Interviewer: What is the target?

Designer: An archaeal HIT domain-containing protein, or possibly one domain of it. The site combines a helical stretch near its C-terminus with a short strand and nearby loops.

Interviewer: The target sequence is: MEDLPKPMDGAVFYEDAKLYACLANNPKSKGHCVVVWKKRVRDIHSLSRKNFLHLMDITEKVHNVLMKVTKTTKVYMMYLDEIKHIHWHLIPRYKIAGYTLLKEKPKQLQEKDLKLASKLYKELKKK

The starting binder, a nanobody numbered sequentially along its chain, is: QVQLVESGGGSVQAGGSLRLSCAASGYTDGIYSVAWFRQAPGKGDERVAVIRIYTNRPNYADSVKGRFTISQDNAKNTVYLQMNSLKPEDTALYYCASYGISEKGKRKINWGQGTQVTVSS

Here is the predicted structure of the unmutated complex.
């Protein structure tokens, strides 16, 4: 069964016992991040209440830091899991109309983009 | 530019302990991983430990697992290798490497010169 790709080295900017957050390997926009539940669980309803609240707590923190670091006014949050492995997409929207962004061909994460991971890591540590 | 300076090497009897330091200076903001390598006489290089800076997650070679501990102090831009229960086989030049993104946005590996560890019977 196919699973989520391994993050690029230096792209993971948060990790705890249950989950991690990283830059997407194939971003739709600059700063596109993913929050991934480590254990492969088929869907959100299979998480305990405590684990769901932890997932959403971290996802919100990443969202807020991502807006600050990218200076965007909107970050799309999407749960469209077709591989039965819980993950959230966080996609910054810049000037282009948001729904057009969803149709964009994903790009390849570049080495220069890894500077964003450093900035996100540092910003998350401030709290 | 990143500069790495190792310290803490020396001679110790088998069963003893040493703590190595890898101090980073220059442009350190982009470093995401630091590793310790060793090179014994007549042998190839071995990566004994690595730490991911952002997640504080260590990894070890099987040869040192349970005896060596890698750690970091971000305030001092320093990574440590605590070496316990040392064996004569651990005798080697130990050096650190940093993996990071330069100011210009390029992936870069920087190497230290190394510090000698000698473990006598």
């Amino acid at each position: 069964m196919e699973d989520l790709p391994k993050p690029m080295d230096g792209a993971v900017f948060y990790e705890d016992a249950k989950l991690y957050a990283c830059l997407a390997n194939n971003p739709k926009s600059k700063g596109h991040c993913v929050v991934v539940w480590k254990k492969r669980v088929r869907d959100i309803h299979s998480l305990s209440r405590k684990n769901f609240l932890h997932l959403m707590d971290i996802t919100e923190k990443v969202h807020n830091v991502l807006m600050k670091v990218t200076k965007t006014t909107k970050v799309y949050m999407m749960y469209l899991d077709e591989i039965k492995h819980i993950h959230w997409h966080l996609i910054p929207r810049y000037k282009i109309a948001g729904y057009t962004l969803l149709k964009e061909k994903p790009k390849q994460l570049q080495e220069k983009d890894l500077k964003l991971a450093s900035k996100l890591y540092k910003e998350l540590k401030k709290k | 530019q990143v500069q790495l300076v190792e310290s803490g090497g020396g001679s110790v009897q088998a069963g003893g302990s040493l703590r190595l330091s890898c101090a980073a200076s220059g442009y350190t903001d982009g470093i995401y991983s630091v590793a310790w390598f060793r090179q014994a006489p007549g042998k190839g290089d071995e990566r004994v430990a690595v730490i991911r800076i952002y997640t504080n997650r260590p990894n070890y070679a099987d040869s040192v697992k349970g005896r060596f501990t890698i750690s970091q102090d971000n305030a001092k831009n320093t990574v440590y290798l605590q070496m316990n229960s040392l064996k004569p086989e651990d005798t080697a030049l130990y050096y650190c490497a940093s993996y990071g993104i330069s100011e210009k946005g390029k992936r870069k590996i920087n190497w230290g010169q190394g510090t000698q560890v000698t473990v006598s019977s």

How should I read the results?

Designer: All structures and binding effects here are predictions, not experimental findings. Each design is built on and compared with the template, the best design so far.

Interviewer: What happens with Y54R and S102T?

Designer: The design ranks far worse, with no reliable pose. Binder Y54, in CDR2, rests against target F13, A117, S118 and Y121, while S102, in CDR3, only grazes target K115. A charge may suit that largely nonpolar patch poorly, but the two edits are confounded.

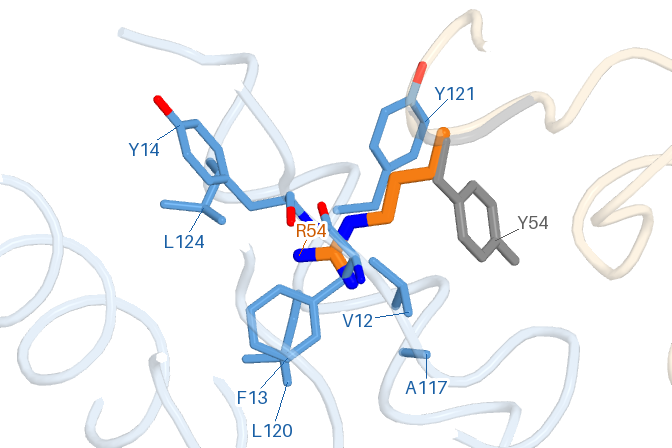
Y54R overlaid on the template's pose near target F13, A117 and Y121, with the old side chain gray, the new one orange and target residues blue. These views use one predicted model apiece and draw its polar contacts as dashes; only those that persist from model to model count as bonds in the text.

Interviewer: And I101V, in CDR3?

Designer: Predicted affinity increases, making this the template. Valine keeps isoleucine's contacts with target L114 and K115, and binder R107 now reaches L114 too. One fewer carbon may let the loop settle more comfortably.

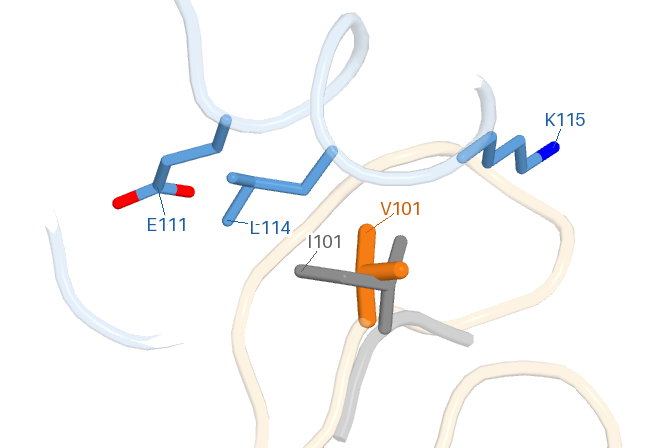
I101V beside target E111, L114 and K115.

Interviewer: How about R57L with S102M?

Designer: They fall far behind in the prediction, and the pose is uncertain. Leucine cannot replace the salt bridge from binder R57, in CDR2, to target E15, though it removes a like charge near target K38. The edit at peripheral S102 could also contribute.

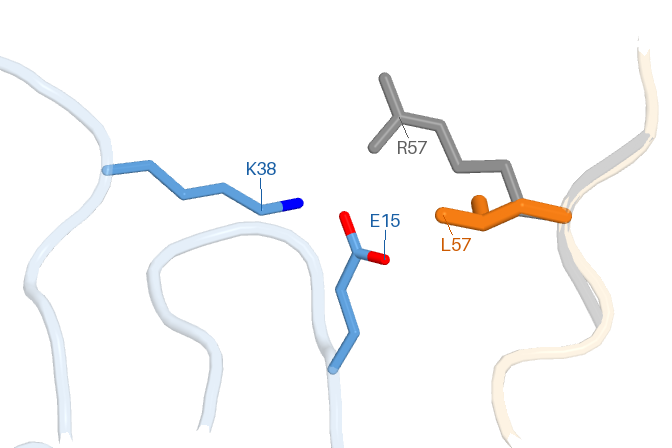
R57L overlaid on the template's pose near target E15 and K38.

Interviewer: T55S and S102V?

Designer: This pair underperforms badly in silico, without a dependable pose. Binder T55, in CDR2, touches target V12 and E15, and serine has one less methyl to offer. Alternatively, branched valine may disturb CDR3.

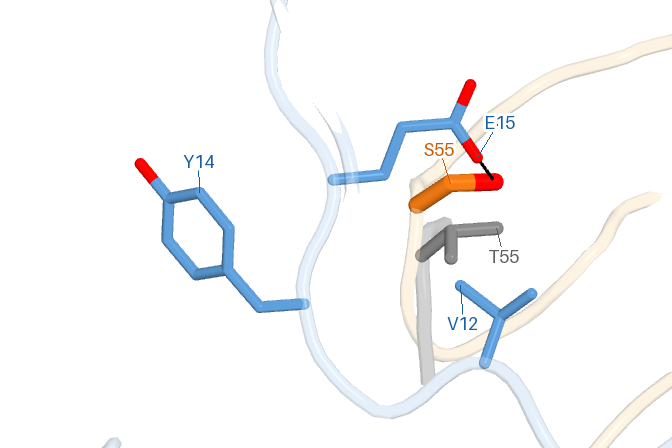
T55S beside target V12, Y14 and E15.

Interviewer: What about Y32F with R57M?

Designer: Predicted affinity decreases sharply, and the binder cannot be placed with confidence. Y32, in CDR1, lies against target D9 and G10. Phenylalanine drops its hydroxyl, while methionine forfeits the bridge to target E15. Either loss might matter.

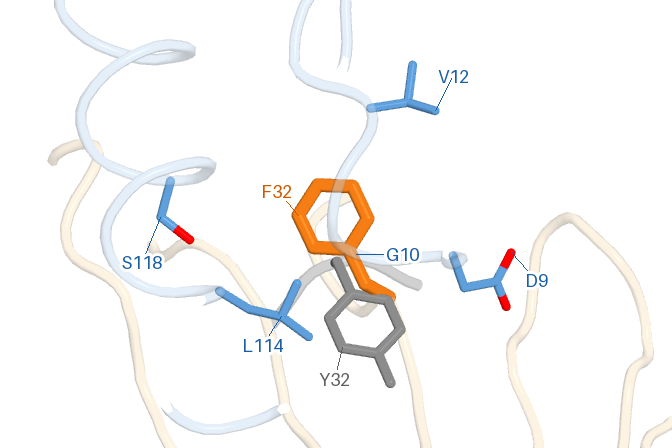
Y32F near target D9, G10 and V12.

Interviewer: G30D and R52K?

Designer: They come out ahead in the prediction, and both enter the template. Neither old residue has a steady contact. D30, in CDR1, now forms a salt bridge with target K115 and a hydrogen bond with S118, while K52, in CDR2, brushes target D9. Binder Y27 and the S102 backbone also gain hydrogen bonds to K115, and the D29 backbone to K122. An acid suits this lysine-rich helix, though the credit cannot be divided.

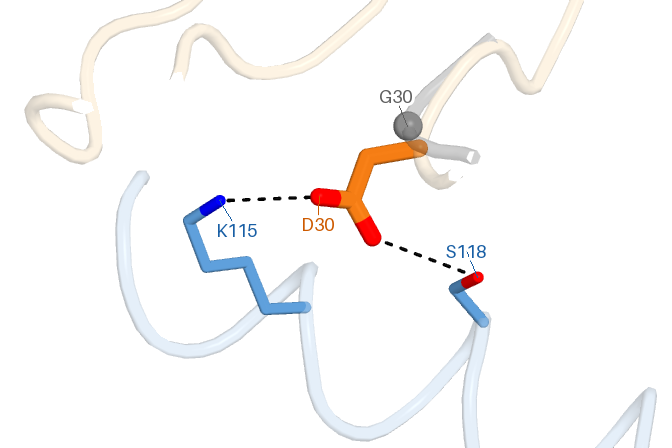
G30D beside target K115 and S118.

Interviewer: What does D29E do, next door?

Designer: It ranks worse. Binder D29 has backbone hydrogen bonds to target S118 and K122, plus a salt bridge with K122. Glutamate holds none steadily. Binder D30 takes over the bridge, but Y27 and S102 lose their bonds to target K115. With charge unchanged, the extra length is the likely problem.

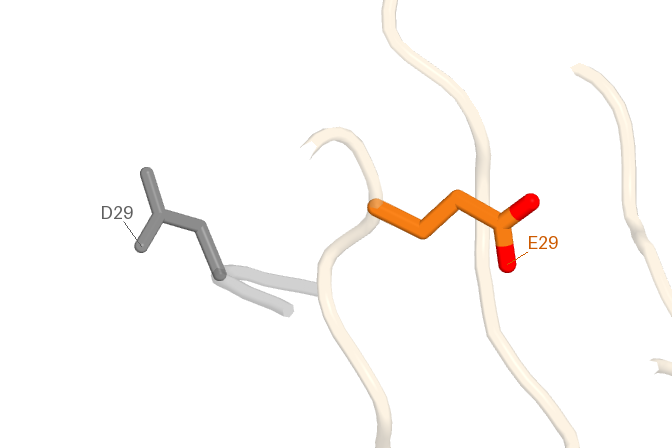
D29E with the old binder overlaid on the new pose and no target residue near enough to draw.

Interviewer: And Y54I?

Designer: The design lands far behind in the prediction, with no trustworthy pose. Isoleucine is hydrophobic, but probably cannot span target F13, A117, S118 and Y121 as a flat ring does.

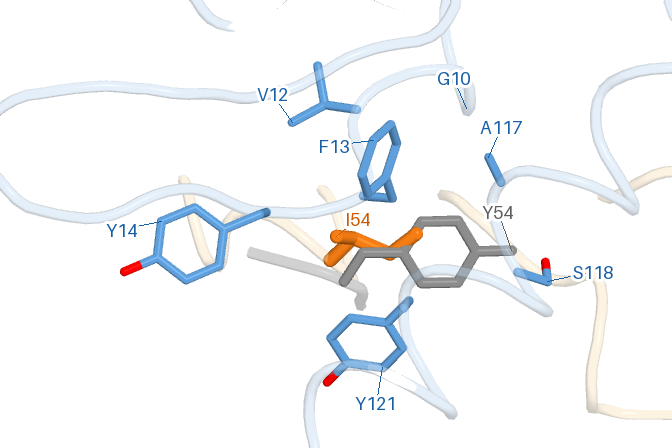
Y54I among target F13, A117, S118 and Y121.

Interviewer: What about Y54R alone?

Designer: It underperforms heavily in silico. Arginine still lies against target A117, S118 and Y121, and hydrogen-bonds to S118 and the G10 backbone. But the F13 contact goes, as do hydrogen bonds from binder D29 to S118 and framework N74 to Y121. New polar bonds apparently cannot replace the ring's fit.

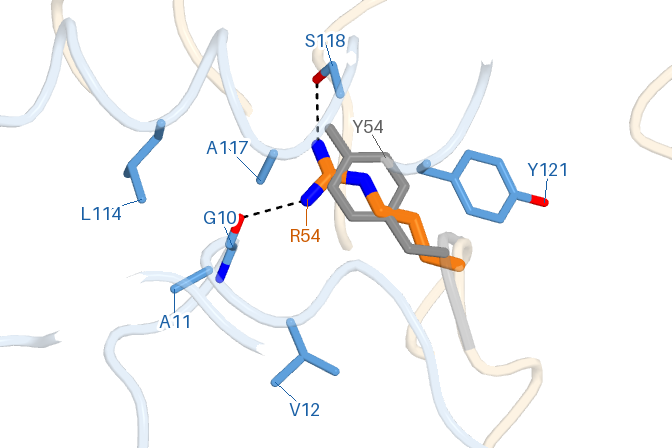
Y54R near target G10, A117, S118 and Y121.

Interviewer: D30Y with Y99T?

Designer: Predicted affinity increases, and both edits join the template. Binder Y30 gives up aspartate's salt bridge and hydrogen bond and lies against target K115 and S118. The D29 backbone bond to target K122 and the R107 contact with target L114 also go. A ring against lysine's hydrocarbon stem may compensate. Position 99, in CDR3, has no steady contact before or after, but could act indirectly.

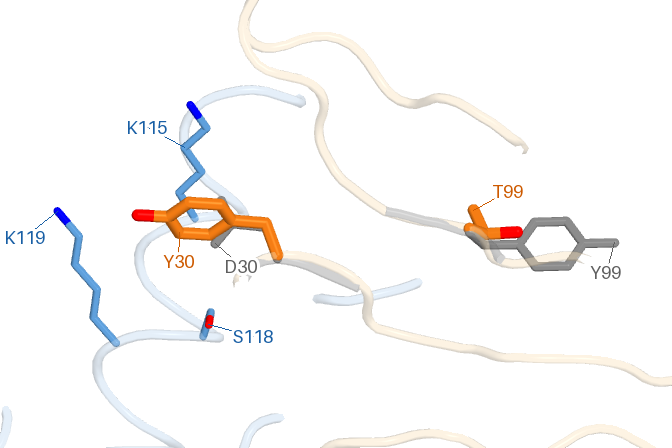
D30Y and Y99T, with target K115, S118 and K119.

Interviewer: Y32N and V101W?

Designer: Together they rank far worse and leave the pose unresolved. Asparagine removes the ring from target D9 and G10, and tryptophan may be too bulky for valine's place against target L114 and K115.

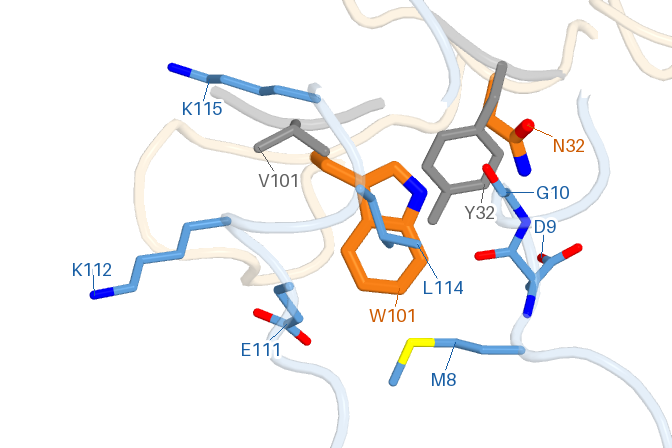
V101W and Y32N overlaid on the template's pose near target D9, G10, L114 and K115.

Interviewer: How do T55P and G105V fare?

Designer: Predicted affinity decreases steeply, with no reliable pose. Proline constrains CDR2 where it meets target V12 and E15. Binder G105, in CDR3, makes a backbone-to-backbone hydrogen bond with target K112, possibly in a conformation that valine resists.

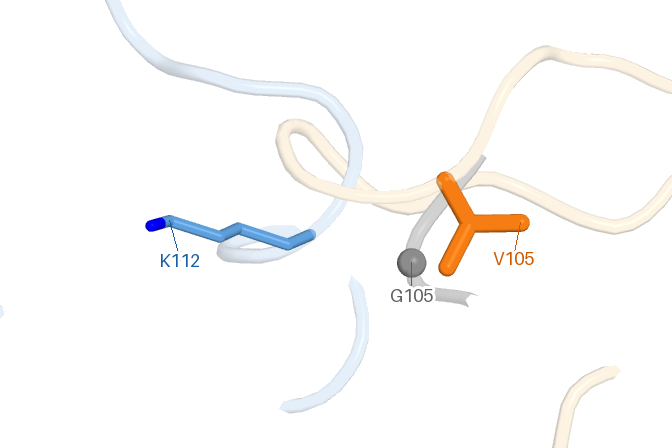
G105V overlaid on the template's pose beside target K112.

Interviewer: And Y30G with V101I, restoring two starting residues?

Designer: That comes out behind in the prediction. Glycine only skims target S118, and binder Y27 loses its bond to target K115. Isoleucine adds contact with target E111, and the binder's E103 backbone bonds to K115, evidently without making up the difference. This fits the earlier preference for valine, without isolating position 30.

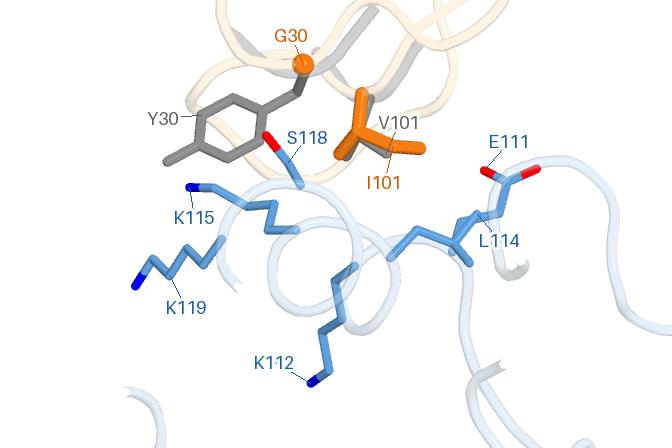
V101I and Y30G near target E111, L114, K115 and S118.

Interviewer: Y30W and G105S?

Designer: The design underperforms greatly in silico, and its pose is uncertain. Tryptophan may overcrowd the spot on target K115 and S118, or serine may distort the backbone that meets target K112.

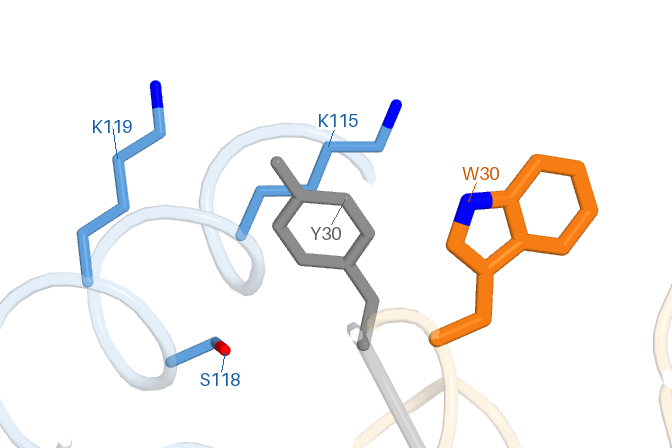
Y30W overlaid on the template's pose near target K115, S118 and K119.

Interviewer: What about Y27V and K52N?

Designer: They rank far worse. In this template, binder Y27, in CDR1, hydrogen-bonds to target K115, and K52 forms a salt bridge with target D9. Valine lacks the hydroxyl, asparagine lacks the charge, and neither keeps a steady contact. Binder Y54 also loses a contact with target V12, although the E103 backbone gains a bond to K115.

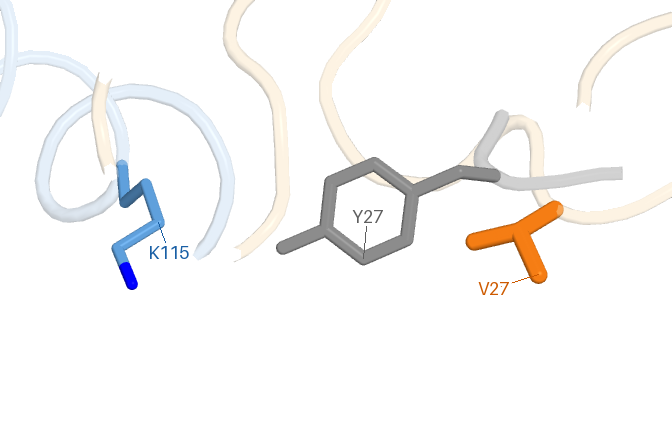
Y27V beside target K115.

Interviewer: V101D with R107F?

Designer: They finish far behind in the prediction, without a dependable pose. Aspartate puts a charge against the target's nonpolar L114. Binder R107, in CDR3, lies along target E111 with a backbone hydrogen bond, and phenylalanine removes the positive charge beside that acid. Both are plausible causes.

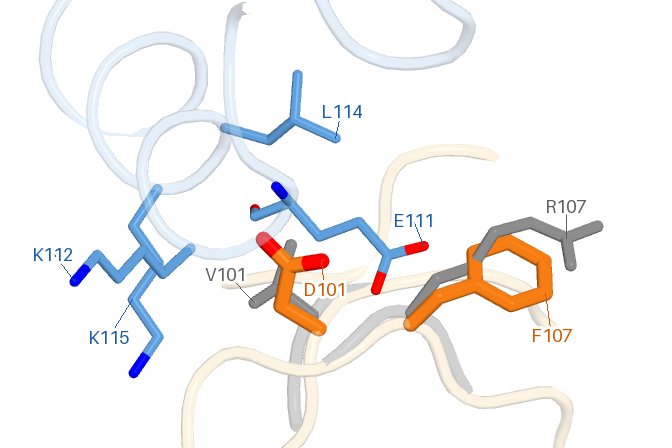
V101D and R107F overlaid on the template's pose near target E111, L114 and K115.

Interviewer: And I53V with Y54F?

Designer: Predicted affinity decreases. Binder position 53 grazes target Y121 either way, and F54 keeps all of tyrosine's contacts. Binder D29 even regains its backbone bond to target K122, and Y32 reaches target L114. The contacts don't explain this loss.

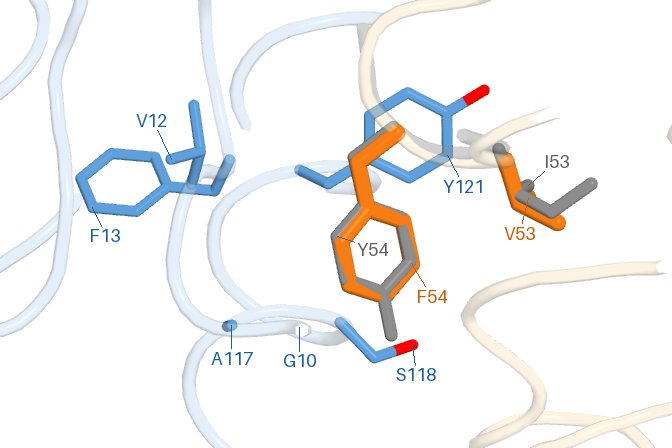
Y54F and I53V near target V12, F13, A117, S118 and Y121.

Interviewer: Which design is best overall?

Designer: The template formed by D30Y and Y99T. It carries G30Y, R52K, Y99T and I101V relative to the start, ranks far better than it, and has a confidently predicted interface.

Its sequence is: QVQLVESGGGSVQAGGSLRLSCAASGYTDYIYSVAWFRQAPGKGDERVAVIKIYTNRPNYADSVKGRFTISQDNAKNTVYLQMNSLKPEDTALYYCASTGVSEKGKRKINWGQGTQVTVSS

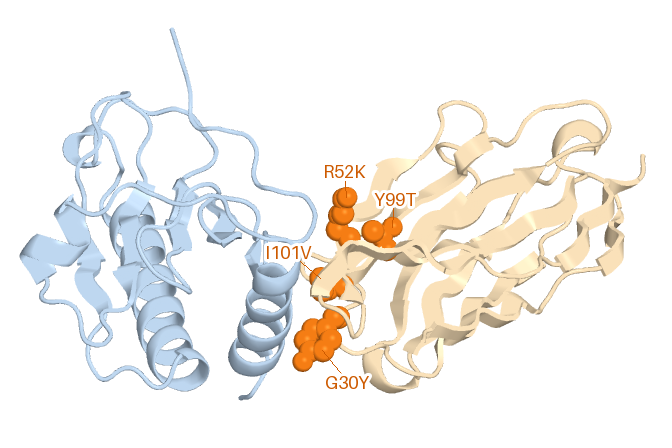
The final complex, with the target pale blue, the binder pale orange and side chains differing from the start as orange spheres.

Interviewer: So what does this target want from a binder?

Designer: The predictions favor tyrosine at binder position 54, spanning the target's strand and helix, short aspartate at 29 facing target K122, and compact valine at 101 against target L114 and K115. Edits tested alone support those three choices.

The rest is less certain because it comes from paired edits. The favored binder has Y27 and Y30 at target K115, Y32 over D9 and G10, and T55 against V12. Its K52, R57 and R107 face the target acids D9, E15 and E111, and G105 meets the K112 backbone.

The predictions argue against losing the ring at 54 or lengthening the acid at 29. More tentatively, they discourage removing those positive charges, putting bulk or charge at 101, and replacing S102 or G105.